Designing a minibinder against a Salvia splendens malonyltransferase-like protein

A methionine on a helix, surrounded by aromatic side chains, marked the binding site on this target, the malonyl-coenzyme:anthocyanin 5-O-glucoside-6'''-O-malonyltransferase-like protein of Salvia splendens. Every structure and binding effect described here was computed, not measured.

Target sequence: MTTVLETCRIPPPKGAAAELLLQLSFFDMMWLHFNTTRRLIFYNHPCSEAEFFNTIVPNLKHSLSLTLKHHLLVAANLLYPLDADNSKPAFRYISGDSVSLTIAVSGLDFDELVASHARESDQFYDLLPRTPKMSDEGSYQIVPLISLQVTLFPGRGICVGLSNHHSLSDGRSILGFMKWTQMGCRAHTRAAARAAASRMPRASSPCPWILAIGL

Starting binder, 90 residues: MSELEKEALEYAESMVKHVKRFGGKDVSLEFDEEHNAFVVRAKNPDDPEGKAYLTGLIQIDPEEGEIRKAMAETDGEPATPEELKSLFDQ

Predicted starting complex, target first:
């Protein structure tokens, strides 16, 4: 059983970044909607609930915020036009935009989940953030590009779940962001659904300790 | 139709919807039985010569419980399913 304990929003540091508006090309439009790419990274990092909540989570939130300075699209949104006769879709970051972060604790069997024979388990969906809320702004629907979940398995390890909109199709950019969230132990990258437009580079360097996930 | 096939079809239909909405021309959706895949084709409306084709492949892999997706832009003719499938092996 996996229990969500907190859902929060993490912005980049104030004043750290210029606003951004990127029009999508027609090629990009083939990737719109229905298609979140999902990843699970498992870290063999035993810690107590007290250590997790009092030390690791605050450090992770801080490190995530700092990392967003260099990965603004993680905090950005897709602007999807509501009317058929107007603007093309775009990615937008404006001051105040933030990424969703869910903090959870799971009683599921960490070792069973990282074993290759469990690849098709419905239990993996407990480790991914919920479908993001969409909102409207004038003539646009606002769709978050990325959502994150960090799940503790008490005394066994931590899973970082990522859900990203498929319009962010360059897996190299996502893996570059995730370098700061990877731990320096046995990591198993799991995809619940995947895009196959271009080959994604494999991250080969072990992530440092959990504090480095946010960096 | 299996749940995986339903999901793949929904993806393909959404792709067609977005391509048509944003000006794609000659839009088609087919199922390719040889590759167990939906194939979406369109002309890119942003090409002033009308030669650019967009082709999307949405392949169902029931053994792995996966849907694989690839897309290419080509001049003169749409990419074939074989060409798009080769992107999975890179």
């Amino acid at each position: 059983m996996t229990t969500v304990l907190e859902t929060c929003r993490i912005p980049p540091p104030k004043g750290a970044a210029a606003e951004l508006l990127l029009q999508l090309s027609f090629f990009d439009m083939m990737w719109l909607h229905f298609n979140t790419t999902r990843r699970l990274i498992f870290y063999n990092h035993p810690c107590s609930e007290a250590e997790f909540f009092n030390t690791i989570v605050p450090n992770l939130k801080h490190s995530l915020s700092l990392t967003l300075k260099h990965h603004l699209l993680v905090a950005a949104n897709l602007l999807y036009p509501l009317d058929a006769d107007n603007s093309k879709p775009a990615f937008r970051y404006i001051s105040g935009d933030s990424v969703s972060l869910t903090i959870a604790v799971s009683g599921l069997d960490f070792d069973e989940l990282v074993a290759s024979h469990a690849r098709e388990s419905d239990q993996f969906y407990d480790l991914l953030p919920r479908t993001p809320k969409m909102s409207d702004e004038g003539s646009y629907q606002i769709v978050p590009l990325i959502s994150l979940q960090v799940t503790l398995f008490p005394g066994r390890g931590i899973c970082v779940g990522l859900s990203n909109h498929h319009s962010l199709s360059d897996g190299r950019s996502i893996l570059g962001f995730m370098k700061w969230t990877q731990m320096g132990c046995r990591a198993h990258t799991r995809a619940a659904a995947r895009a196959a437009a271009s080959r994604m580079p494999r991250a080969s360097s072990p992530c440092p300790w959990i504090l480095a996930i946010g960096l | 139709m299996s749940e995986l096939e339903k999901e793949a079809l929904e993806y393909a239909e959404s792709m067609v919807k977005h391509v048509k909405r944003f000006g794609g021309k000659d839009v088609s959706l087919e199922f390719d039985e040889e590759h167990n895949a939906f194939v979406v084709r369109a002309k890119n409306p942003d090409d002033p010569e009308g030669k650019a084709y967009l082709t999307g492949l949405i392949q169902i892999d029931p053994e792995e419980g996966e849907i694989r997706k690839a897309m290419a832009e080509t001049d003169g003719e749409p990419a074939t399913p074989e060409e798009l499938k080769s992107l999975f092996d890179q």

That methionine, Met30, lay in a largely hydrophobic stretch of the target running from Phe26 to Phe34, close to a strand carrying Tyr80 and Pro81. In the starting model, the binder faced this surface with its first helix, a loop, and its third and fourth strands. Each mutant was built on, and compared with, the best design available at that point, called the template.

1. With His18Tyr, affinity for the target was predicted to decrease. In the template, His18 on the binder's first helix lay against target Leu32, His33 and Tyr80 and formed a hydrogen bond to Tyr80. The mutant could not be placed on the target with confidence, so its contacts were unknown. Tyrosine is longer than histidine and carries its polar group elsewhere, which may have suited this space poorly. The template was kept.

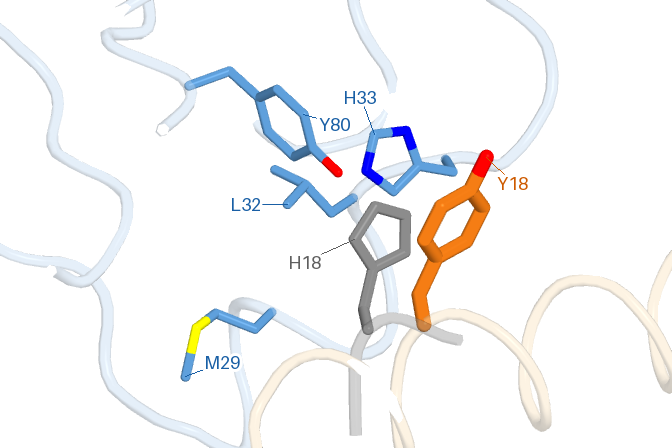
His18Tyr beside target Met29, Leu32, His33 and Tyr80, with the old side chain in gray, the new one in orange and target residues in blue. These views use one predicted model apiece and draw its polar contacts as dashes; the text follows the consensus of the predictions, so the two can differ.

2. When Leu87Ile was introduced, the computed verdict for binding was essentially no change. Position 87 belonged to the binder's second helix, and neither isomer made lasting contact with the target. The replacement was not carried forward.

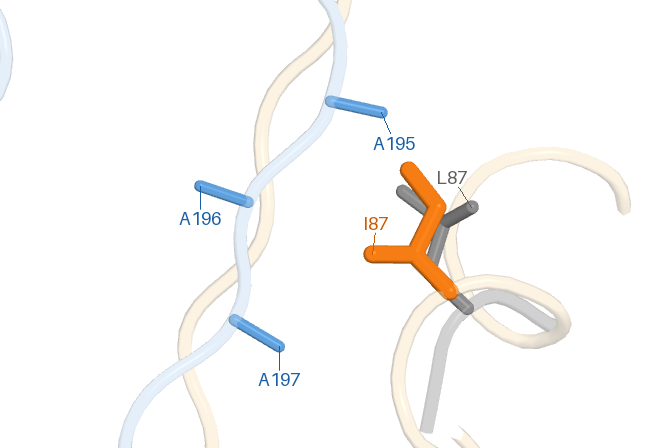
Leu87Ile with target Ala195, Ala196 and Ala197.

3. After Arg68His, predicted affinity held roughly steady. The binder shifted on the target, but neither side chain at this fourth-strand position engaged it consistently. The arginine's positive charge therefore seemed to contribute little to binding, and the template stayed as it was.

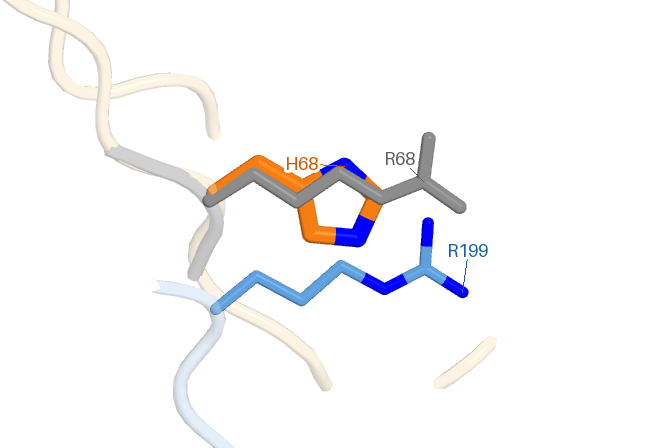
Arg68His with target Arg199, the old binder superimposed on the new pose.

4. The replacement Arg21Glu was modelled as destabilizing for binding. From the binder's first helix, Arg21 had rested against target Tyr80 and Ala84, hydrogen-bonding to Tyr80 and to the backbone of Pro81, Leu82 and Asp83. No reliable binding mode emerged for the mutant, which was discarded. Arginine can donate hydrogen bonds to backbone carbonyls, whereas the shorter, negatively charged glutamate cannot, a likely reason for the loss.

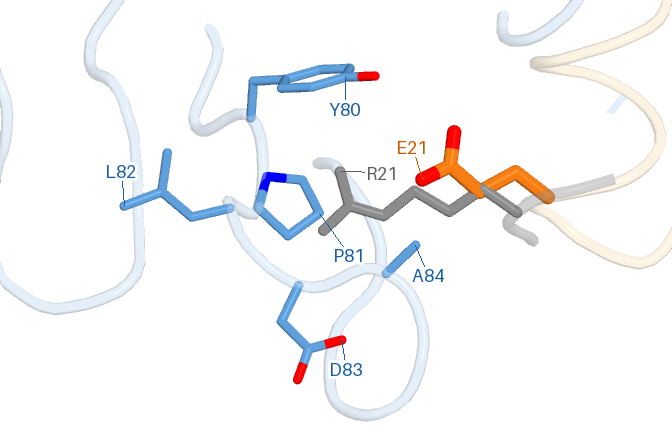
Arg21Glu with target Tyr80, Pro81, Leu82, Asp83 and Ala84.

5. Val19Asp + Ala72Tyr was predicted to be strongly unfavorable for binding. Val19 on the binder's first helix had contacted target Phe26 and Met30, while Ala72 on its fourth strand only grazed target Phe27. The mutant's position on the target was uncertain. Pressing a carboxylate against hydrophobic side chains is costly, which made the aspartate a plausible cause, but the bulky tyrosine could not be ruled out. Neither was retained.

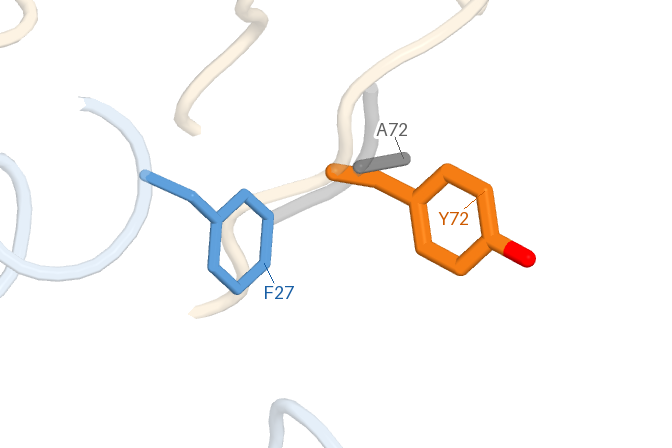
Ala72Tyr with target Phe27, the mutant superimposed on the earlier design's pose.

6. With Pro45Trp, affinity was expected to fall. Pro45, in a binder loop, had leaned on target Phe26, and the mutant gave no trustworthy arrangement of the complex. The large indole may have been hard to accommodate there, although no new contacts were available to confirm this. The proline stayed.

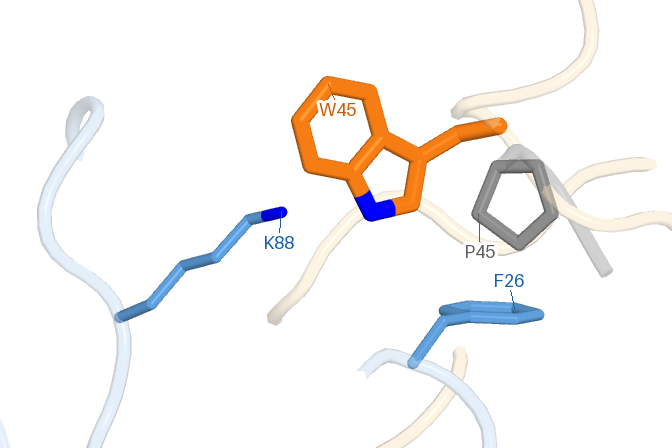
Pro45Trp with target Phe26 and Lys88.

7. When Glu10Asp + Arg68Leu was introduced, the prediction was for little or no change in binding. The pose moved, yet neither position 10 on the binder's first helix nor position 68 on its fourth strand held a stable target contact before or after. The arginine again appeared dispensable, but replacing it offered no advantage, and the template was kept.

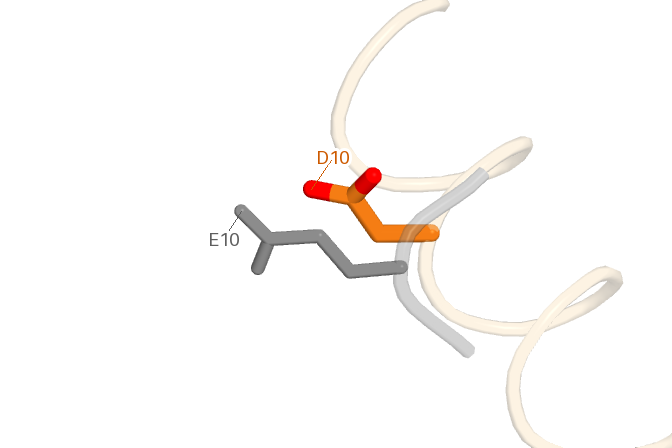
Glu10Asp, with no target residue near enough to be drawn.

8. For Gln90Asp, the computed verdict was neutral for binding. The binder's C-terminal residue had no persistent partner on the target as either an amide or an acid. Although the binder settled somewhat differently, the added charge brought no evident benefit and was not adopted.

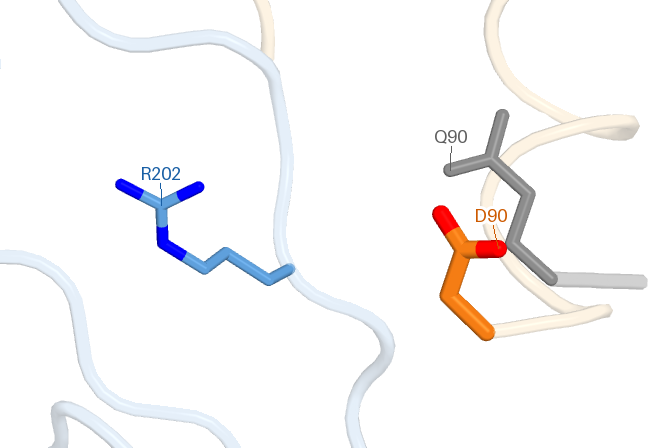
Gln90Asp with target Arg202, the old binder superimposed on the new pose.

9. Met15Phe + Ala72Leu was predicted to be strongly favorable for binding. On the binder's first helix, Met15 had touched only target Met30. Phe15 kept that contact, reached target His33 and Phe34, and made a backbone hydrogen bond to His33. Leu72, like the alanine before it, merely brushed target Phe27. As the pose shifted, binder His18 left target Tyr80, met Met30 and hydrogen-bonded to the backbone of Met29. Binder Met71 gained target Phe34, while binder Val19 lost target Phe26. A broad ring fitting against an aromatic patch seemed the likeliest explanation, though neither replacement was tested alone. This mutant became the template.

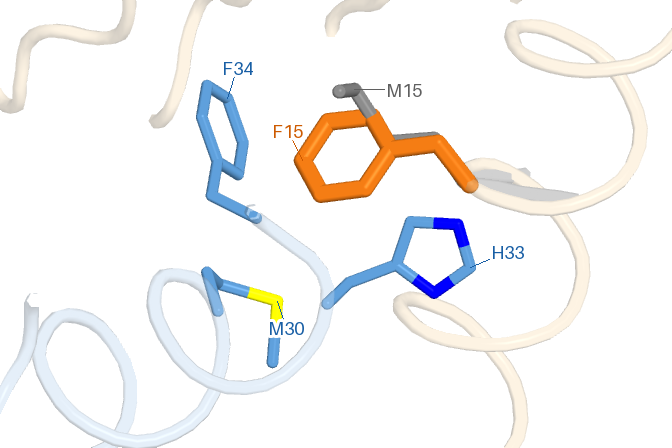
Met15Phe with target Met30, His33 and Phe34, the old binder superimposed on the new pose.

10. As a result of His18Phe + Arg21Ala, modelled affinity dropped sharply. Binder Phe18 lay against target Met29, Met30 and His33, but its ring could not reproduce histidine's hydrogen bond to the Met29 backbone. Binder Ala21 scarcely reached target Ala84 and gave up arginine's hydrogen bonds to Tyr80 and the Pro81 backbone. In the altered pose, binder Ser14 and Phe15 lost their hydrogen bonds to target His33, binder Phe22 traded target Pro89 for Phe26, and binder Tyr11 gained target Phe34. The new packing apparently could not make up for the missing polar interactions, although the two replacements' shares were unresolved. Both were dropped.

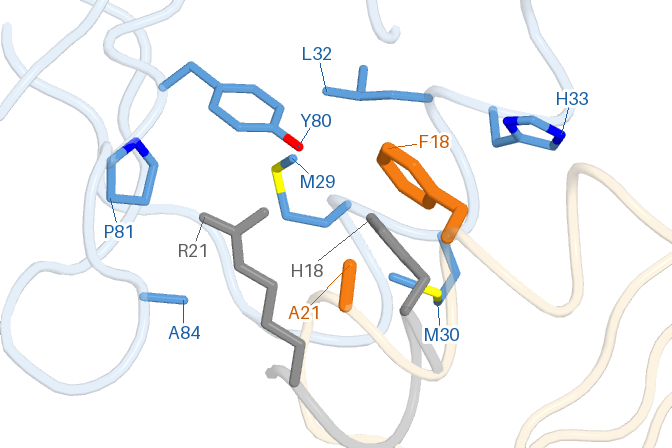
His18Phe + Arg21Ala with target Met29, Met30, Leu32, His33, Tyr80, Pro81 and Ala84.

11. With Tyr11Trp, affinity for the target was predicted to increase. Tyr11 on the binder's first helix had contacted target His33 alone, whereas tryptophan covered both His33 and Phe34. The pose adjusted, and binder His18 and Arg21 lost their packing against target Leu32 and Tyr80, respectively. The wider indole surface, spanning neighboring aromatic rings, presumably outweighed those losses. This mutant became the template.

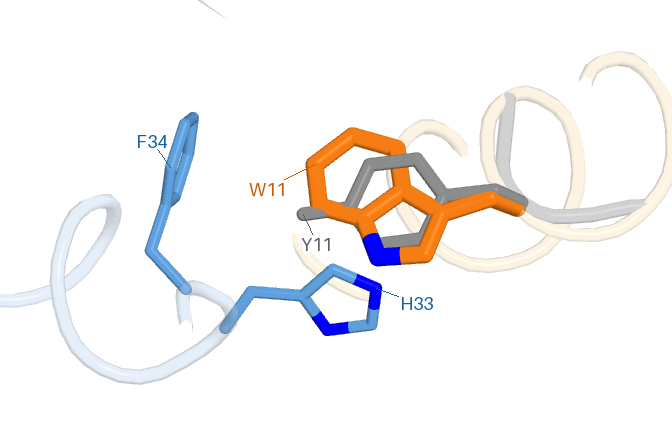
Tyr11Trp with target His33 and Phe34, the old binder superimposed on the new pose.

12. When Arg21Lys + Glu73Phe was introduced, the computed verdict was impaired binding. Binder Lys21 kept the hydrogen bond to target Tyr80 and touched Ala84, but lost the bond to the Pro81 backbone. On the binder's fourth strand, Glu73 had contacted only target Phe27, and Phe73 added Met30 and Trp31. Elsewhere, binder His18 gained target Leu32 and binder Asn44 gained target Phe27, but binder Phe15, Leu54 and Lys69 parted from target Met30, Phe27 and Phe34, respectively. Lysine may have been an incomplete substitute for arginine, or the new ring may have displaced its neighbors. The template was kept.

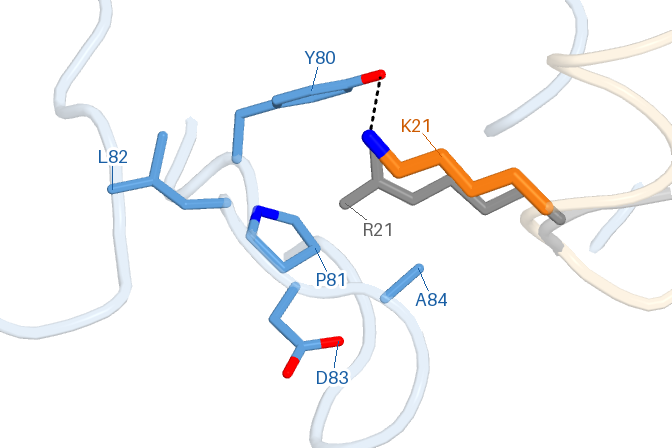
Arg21Lys with target Tyr80, Pro81, Leu82, Asp83 and Ala84.

13. As a result of Ser14Met + Glu66Arg, predicted affinity decreased. Ser14 on the binder's first helix had hydrogen-bonded to target His33, which methionine only skimmed. Position 66 on the binder's fourth strand made no regular target contact with either charge. Loss of the serine's hydrogen bond was the simpler explanation, though an indirect effect of the charge reversal remained possible. Neither replacement was carried forward.

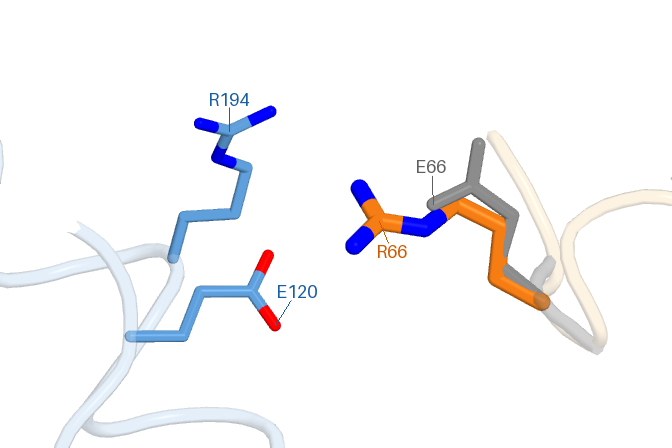
Glu66Arg with target Glu120 and Arg194, the old binder superimposed on the new pose.

14. The replacement Phe22Glu was modelled as severely destabilizing for binding. Phe22 on the binder's first helix had bridged the target's helical Met29 and Met30 and its Tyr80, Pro81 and Pro89. Glutamate touched only target Phe26, Met29 and Met30, and as the binder moved, its Arg21 lost the hydrogen bond to the target's Pro81 backbone. A charged side chain was probably a poor occupant of this largely nonpolar space, and the phenylalanine stayed.

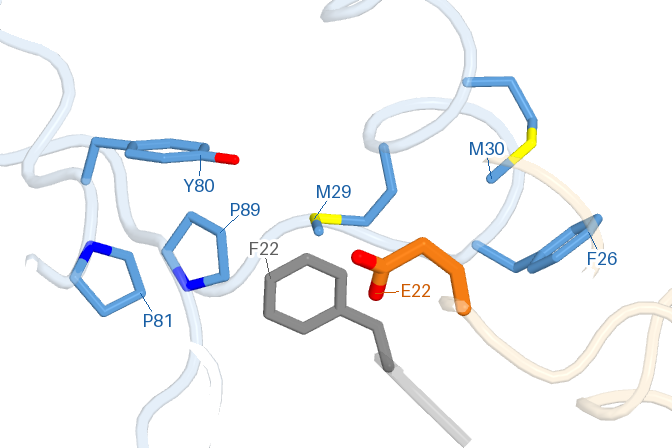
Phe22Glu with target Phe26, Met29, Met30, Tyr80, Pro81 and Pro89.

15. Pro45His + Glu73Gln was predicted to be about neutral for binding. Histidine in the binder's loop did not maintain proline's contact with target Phe26, while binder Gln73 lay against target Phe27 as glutamate had. Binder Phe22 also lost touch with target Met30. Unless the replacements offset each other, neither the proline contact nor the glutamate charge was essential, which suggested that tryptophan's bulk had been the earlier problem at position 45. The template was unchanged.

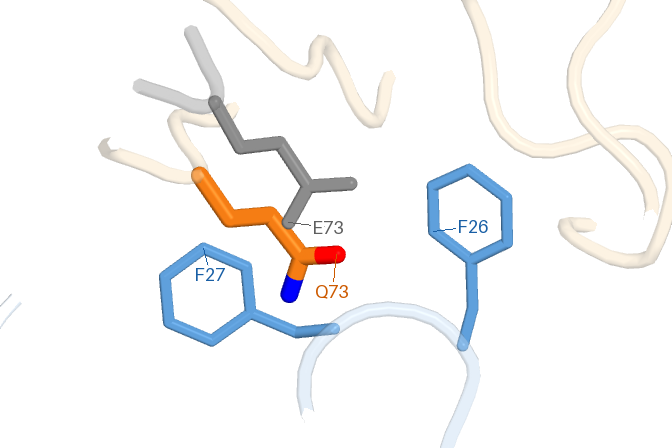
Glu73Gln with target Phe26 and Phe27.

The best design overall was mutant 11, which carried Tyr11Trp + Met15Phe + Ala72Leu. It was predicted to bind far better than the starting design, and its interface was modelled with confidence.

Final sequence: MSELEKEALEWAESFVKHVKRFGGKDVSLEFDEEHNAFVVRAKNPDDPEGKAYLTGLIQIDPEEGEIRKAMLETDGEPATPEELKSLFDQ

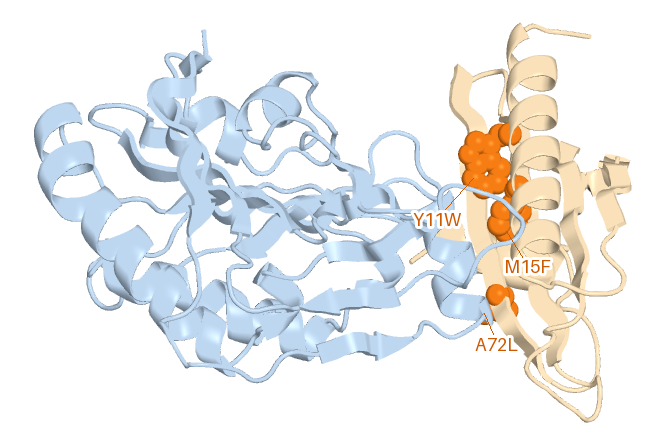
The whole final complex, with the target in pale blue, the binder in pale orange and side chains that differ from the start as orange spheres.

Taken together, the predictions favored a binder whose first helix combined large aromatic side chains with well-placed hydrogen bonds. They preferred tryptophan at binder position 11 over target His33 and Phe34, and phenylalanine at 22 between the target's methionines and its Tyr80 region. Phenylalanine at 15, introduced together with leucine at 72, covered target Met30, His33 and Phe34. The favored polar residues were binder Ser14 for target His33, binder His18 for the target's Met29 backbone, and binder Arg21 for target Tyr80 and the Pro81 backbone, although some of this evidence came from paired replacements. Binder Val19, Leu54 and Met71 completed the hydrophobic surface around target Met30, the latter two without ever being varied.

The predictions disfavored acidic side chains at binder positions 21 and 22, and probably 19, as well as larger rings at 18 and tryptophan at 45. Replacements at binder positions 10, 68, 87 and 90, which lacked steady contacts, made little difference. Added hydrophobic bulk was favored where it extended coverage of the target's aromatic patch while the binder kept a set of hydrogen bonds alongside it.